Substitutions in an antibody Fv against bacterial cytidine deaminase

The target is a bacterial cytidine deaminase: MKQGIKEALKARENAYAPYSNFKVGAAILMKDGKYIYGANIENASFGLSNCAERSALFSALSQGYKKEDIKEFFVIANSKTAISPCGACRQVINELVPKEVKITLSNLDATAIKETNSTELLPFAFEDF

The starting Fv, numbered sequentially along each chain: VH: EVQLVESGGGLIQPGGSLRLSCVVSGFSISRNEMSWIRQAPGKGLEWVSVIKVDGKTLYADSVKGRFTISRDSSQNTLYLQMNSLRAEDTAVYYCARLDGSKPAWGQGTLVTVSS VL: DIQMTQSPSPLSASVGDRVTITCQASQDIGFNLNWYQQKPGKAPKLLIHDGFLPKAGVPSRFSGSGSGTDFTFTISSLQPEDIATYYCQQSQGYPYTFGGGTKVEIK

Predicted starting complex, target first:
């Protein structure tokens, strides 16, 4: 099991998901070898919920990293197949995760893995402006 | 530090009523799913009831209509009102947060239903 | 209701033995299974969550495996302090149900 998947499992333990009980963990490996973590944070007002992917990316940039510092990106959940990011998360990933960065999407025990990138997740993205 | 402290157990005759309390410190019960679990002497664990964050309540079939779970967020206290008690309700009753990676359990309080 | 069938019911083993406990769910529960340890007079203590993930601070001799309907809990080398009753518990849906328990004793 890749270290980044193990780090995303650790991040998942901090999810706040009292409404769905669906916990997601994310880990971003930076080029300096450090990991930045995120977990989904739900809110009673659905529009205020924040996914694990965005939690990790927002934290990384808020800590002073640039998108060019990202080496790999890992997302994991208790799902039957590799976890599928929602459309809002795909839009944020498209802007903040360079297309050459590998994104690893996994189920909980890494028996179903999808390795992808931001372009494959959001084809024909609205990128200008 | 997380602590859950149950109280209110004791000896009661069949048909009687008891109210169990669970005082919680170290986390907010209004932000967590909270459960009661019981264990009859020498037997296994049986889930009894849950109150969810949104306030919805669920009960095991064996206690539906007789037991009521509730909470007081200002006192950070969980309750189990037990009515129409039967001999088979005799058990240690645990208050718990059953959150997957971070569960928290109290020490239990003994309820004995006997004539 | 999801029924959890746990075996063996009692188990005797020597210090240093590999101990294996199995749990079978009546329907597919994915990874939604926890393993608890309970010593006499004490509340249950979580060892393994989500089928195979150890809780922080749990000794490495404790492990879990499986998904779907068939789950295994293993103590790689039994220690005297591991004398306890072990329970599986499914978290797929309410009512959350427990296996019948496995009492582990030193022979």

Every structure and binding outcome here is predicted by computation, and none has been measured.

Is a design with R to E at heavy-chain position 31 and F to P at light-chain position 31 predicted to be better than the starting Fv, worse, or tied? Far worse, so the starting Fv remains the parent, the best design so far. In the parent, heavy-chain R31 only grazes target Y16, while light-chain F31 rests against target N78, L108 and D109. The variant cannot be placed reliably on the target. Losing the aromatic ring is a plausible cause, but the two substitutions are not separated.

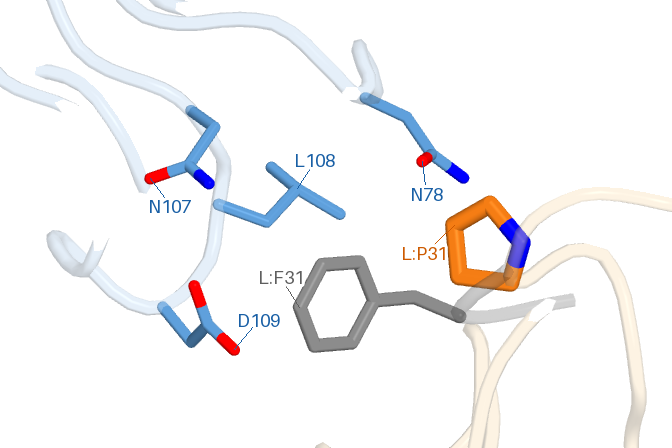
F to P at light-chain position 31, with the old side chain in gray, the new one in orange, and target N78, N107, L108 and D109 in blue. Only one of the repeated predictions is pictured each time, with dashes for its possible hydrogen bonds; the text counts only contacts that most of the models share.

What does V to L at heavy-chain position 53 do to predicted affinity? It reduces it, and the parent stays. Valine touches both P18 and Y19 in a target loop, whereas leucine touches only P18. Both are nonpolar, so shape probably matters here, with the shorter, beta-branched valine fitting more neatly.

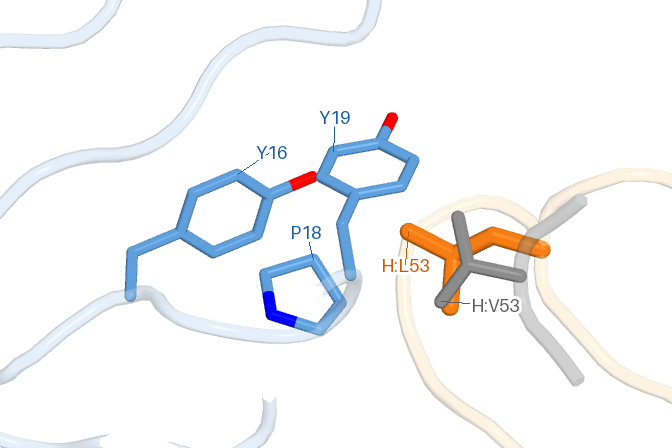
V to L at heavy-chain position 53, beside target Y16, P18 and Y19.

Is a design with F to R at light-chain position 31 and F to Y at light-chain position 52 expected to be a stronger binder? No, it is predicted to be far weaker, and neither substitution is kept. Both parent phenylalanines lie against target L108 and D109, and light-chain F31 also meets target N78. No dependable binding arrangement emerges for the variant. More polar side chains may cover the target's leucine poorly, though neither substitution can be blamed alone.

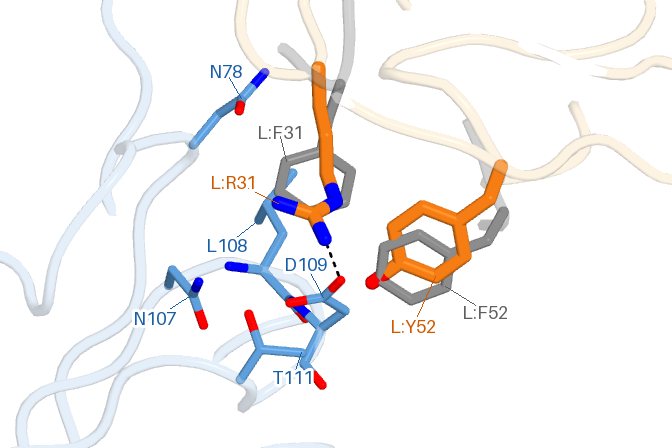
F to R at light-chain position 31 and F to Y at light-chain position 52, near target N78, L108 and D109.

Do G to Y at heavy-chain position 100, K to R at heavy-chain position 102 and D to F at light-chain position 50 leave affinity intact? No, predicted affinity drops sharply, and the parent stands. In the parent, heavy-chain G100 brushes target K23, heavy-chain K102 hydrogen-bonds to target N14, and light-chain D50 forms a salt bridge with target R12 while touching L108. The variant's position is too uncertain to assign contacts. Phenylalanine cannot supply that salt bridge, and the new rings may also crowd the interface.

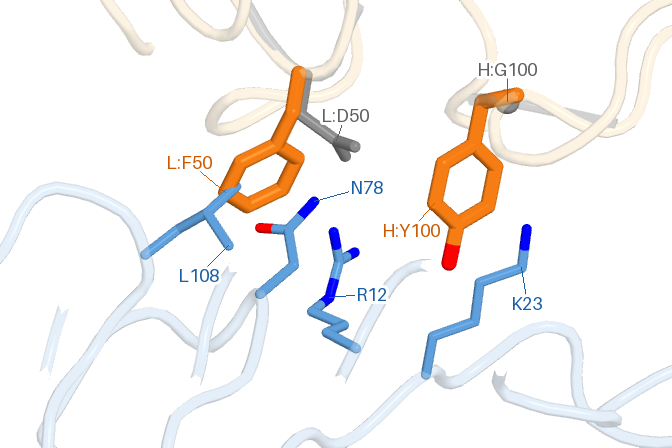
D to F at light-chain position 50 and G to Y at heavy-chain position 100, overlaid on the parent's pose with target R12, K23, N78 and L108.

What is the binding consequence of E to N at heavy-chain position 33 together with P to D at heavy-chain position 103? Predicted binding is enhanced, and this design becomes the parent. Heavy-chain E33 hydrogen-bonds to target N21, whereas the shorter, neutral N33 bonds to the backbone of target P18. Heavy-chain position 103 has no lasting target contact before or after, and the bond from heavy-chain K102 to target N14 disappears. The new backbone bond may explain the gain, but removing a proline could also reshape the binder's loop.

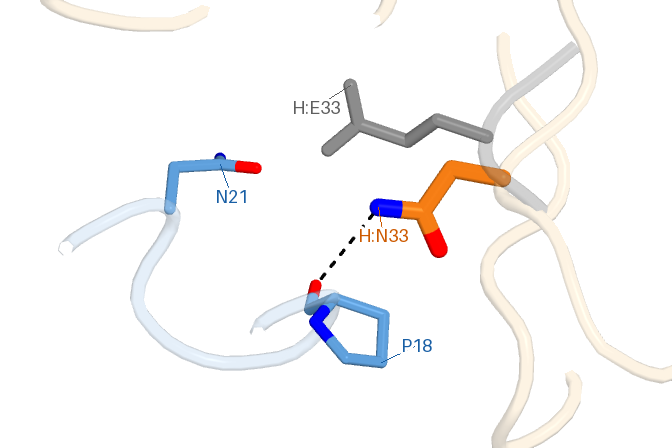
E to N at heavy-chain position 33, with target P18 and N21.

Better, worse or a tie: which describes N to F at heavy-chain position 33? Worse, by prediction, so asparagine stays. Phenylalanine leans on target P18, but its side chain cannot make the hydrogen bond to that backbone. Light-chain D50 gains a hydrogen bond to target N78, apparently too little to compensate. A small polar side chain seems to suit this spot better than a nonpolar ring.

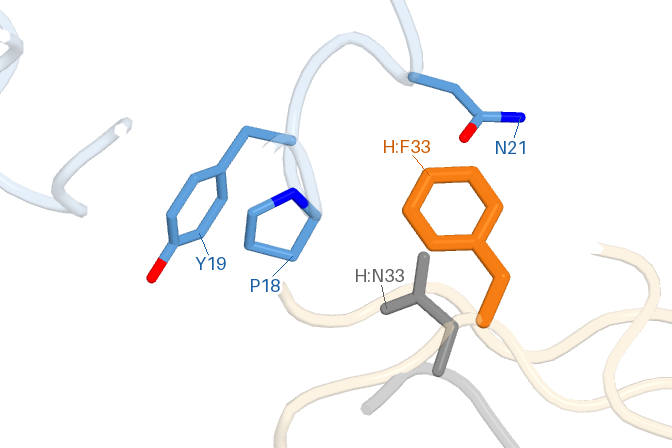
N to F at heavy-chain position 33, with target P18, Y19 and N21.

What does G to I at light-chain position 30 do to affinity for the target? It raises the predicted affinity, and this design is the new parent. Glycine has no persistent contact, while isoleucine settles against target S79 and K80. Its branched hydrocarbon probably helps by covering loop surface that glycine leaves bare, outweighing a lost contact between heavy-chain S101 and target E13.

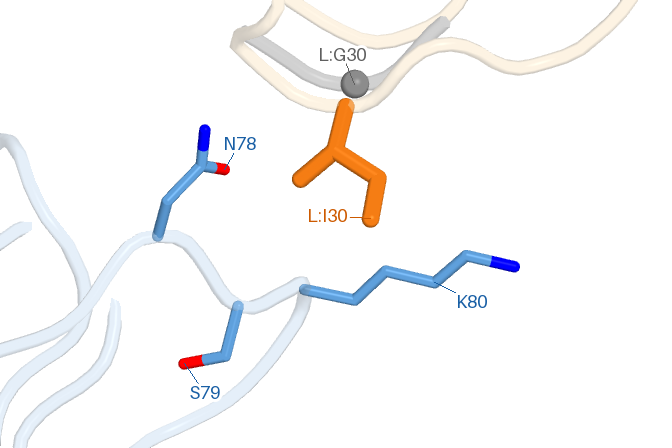
G to I at light-chain position 30, beside target N78, S79 and K80.

Does combining R to F at heavy-chain position 31, N to S at light-chain position 32 and F to L at light-chain position 52 give a stronger binder? Yes, it is predicted to be stronger, and all three pass into the parent. Each position keeps its role: heavy-chain F31 skims target Y16, light-chain S32 hydrogen-bonds to target N78, and light-chain L52 lies against target L108 and D109. Elsewhere, heavy-chain S101 regains target E13 and light-chain F31 reaches target N107. This suggests a subtle improvement in fit, which cannot be credited to any single substitution.

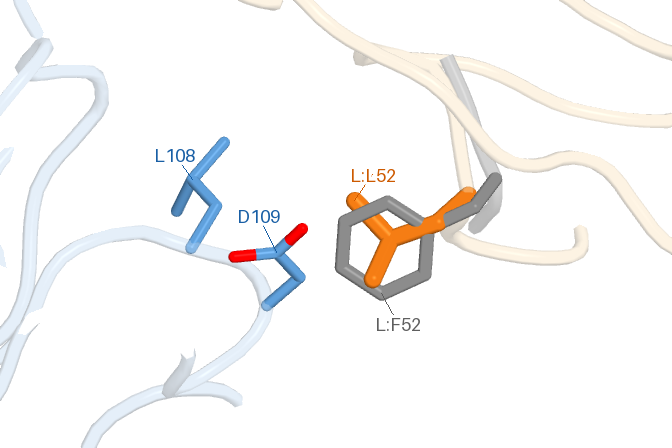
F to L at light-chain position 52, with target L108 and D109.

Does D to Y at heavy-chain position 54 leave affinity intact? No, computed affinity drops, and the parent keeps aspartate. Both side chains sit against target Y19, so the contacts do not explain the loss. An aromatic neighbor on the target is no guarantee that adding a ring will help.

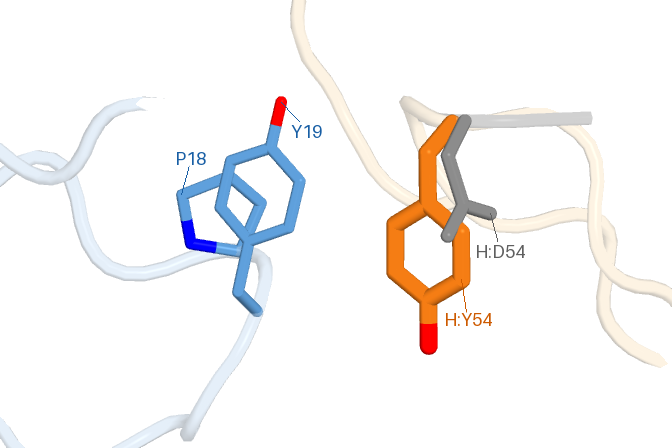
D to Y at heavy-chain position 54, near target P18 and Y19.

How does binding respond to the light-chain substitutions S to T at position 32, D to V at position 50 and L to V at position 52? Predicted binding is reduced, and the parent is unchanged. Light-chain T32 keeps the hydrogen bond to target N78, and light-chain V52 still meets target L108 and D109. Light-chain V50 retains contact with target L108 but forfeits the salt bridge to R12. That missing charge pair is the likeliest cost, though it is not isolated, and a new hydrogen bond from heavy-chain S101 to target E13 does not rescue the design.

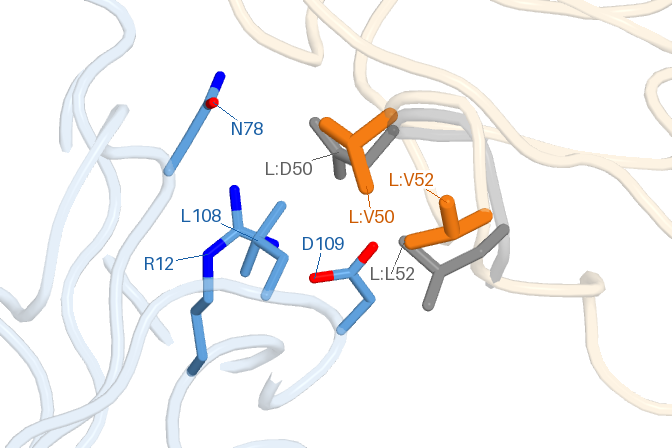
D to V at light-chain position 50 and L to V at light-chain position 52, with target R12, N78, L108 and D109.

Is the design with L to F at light-chain position 52 better, worse or tied? The prediction is roughly a tie, so the parent keeps leucine. Either hydrophobic side chain covers target L108 and D109. Because this reverses one of three earlier substitutions at no clear cost, that gain probably owes more to heavy-chain F31, light-chain S32 or both.

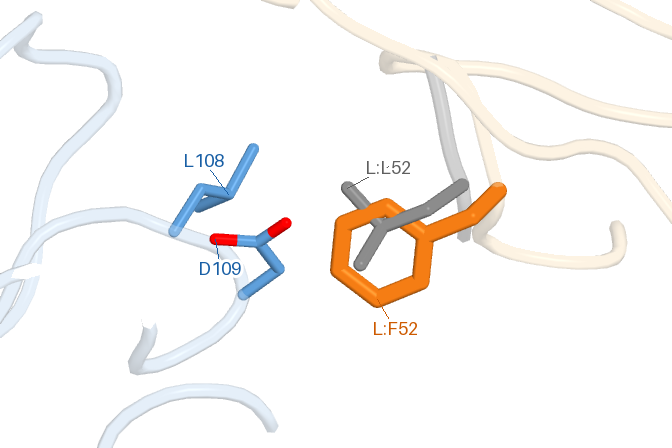
L to F at light-chain position 52, beside target L108 and D109.

What do D to Q at light-chain position 28 and D to L at light-chain position 50 do to affinity? They greatly reduce the predicted affinity, and both are discarded. In the parent, light-chain D28 forms a salt bridge with target K80, as light-chain D50 does with target R12. Neutral replacements can make neither, and the variant finds no trustworthy placement. The charge pairs likely help anchor the light chain, although their separate contributions are unknown.

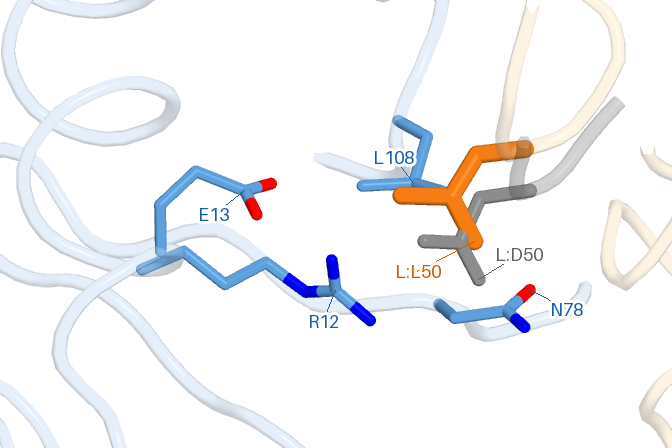
D to L at light-chain position 50, with target R12, E13, N78 and L108.

Is the design with D to M at heavy-chain position 54 a stronger binder? No, it is modelled as far weaker, and the parent stays. Methionine preserves the contact with target Y19 and even adds target A44, so the contacts leave the drop unexplained. Since tyrosine also fares worse here, aspartate's small size or negative charge may be what matters.

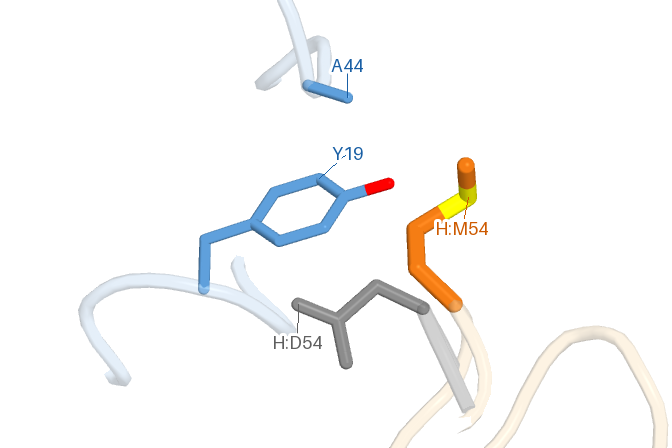
D to M at heavy-chain position 54, with target Y19 and A44.

Does affinity stay intact with N to W at heavy-chain position 33, F to H at light-chain position 31 and L to E at light-chain position 52? No, predicted affinity falls steeply, and none is carried forward. Heavy-chain W33 keeps the hydrogen bond to the target P18 backbone and adds contact with target N21. Light-chain H31 still touches target N78, L108 and D109, but lacks phenylalanine's contact with N107 and its backbone hydrogen bond to N78. Light-chain E52 loses target L108 and brings a negative charge close to target D109. Elsewhere, light-chain I30 loses a contact with target N78, while heavy-chain S101 gains a hydrogen bond to target E13. Charge repulsion and thinner light-chain packing are plausible causes, though the substitutions are only tested together.

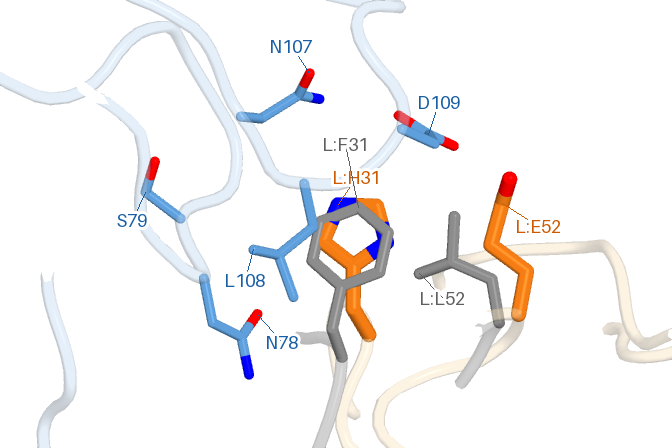
F to H at light-chain position 31 and L to E at light-chain position 52, with target N78, N107, L108 and D109.

The best design overall carries heavy-chain F31, N33 and D103 with light-chain I30, S32 and L52, and is predicted to bind far better than the starting Fv: VH: EVQLVESGGGLIQPGGSLRLSCVVSGFSISFNNMSWIRQAPGKGLEWVSVIKVDGKTLYADSVKGRFTISRDSSQNTLYLQMNSLRAEDTAVYYCARLDGSKDAWGQGTLVTVSS VL: DIQMTQSPSPLSASVGDRVTITCQASQDIIFSLNWYQQKPGKAPKLLIHDGLLPKAGVPSRFSGSGSGTDFTFTISSLQPEDIATYYCQQSQGYPYTFGGGTKVEIK

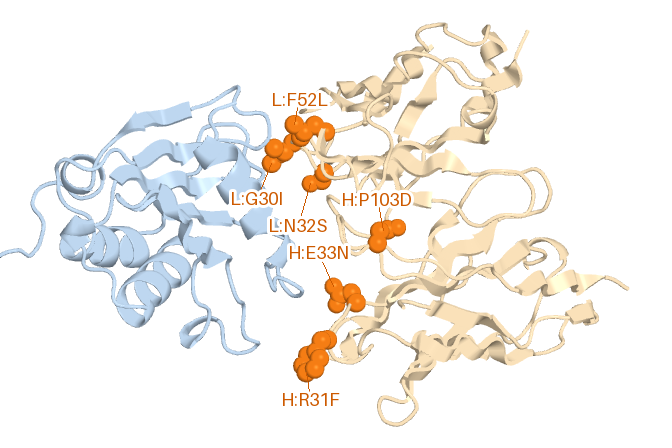
The whole final complex, with the target in pale blue, the binder in pale orange, and side chains that differ from the start as orange spheres.

On the light chain, the predictions favor hydrophobic cover for the target's loops: isoleucine at position 30 against target N78, S79 and K80, and phenylalanine at 31 with leucine or phenylalanine at 52 against target L108 and D109. A small polar residue at light-chain position 32 supplies a hydrogen bond to target N78. The favored designs also pair acids with the target's basic residues, light-chain D28 with K80, light-chain D50 with R12 and heavy-chain D99 with K23.

Around target P18 and Y19, the predictions favor compact heavy-chain residues: a hydrogen-bonding asparagine at 33, valine at 53 and aspartate at 54. They argue against bulkier replacements there, even ones that add contacts. On the less direct evidence of combined substitutions, they also argue against neutralizing the light-chain salt bridges, replacing light-chain F31, or placing an acid beside target D109.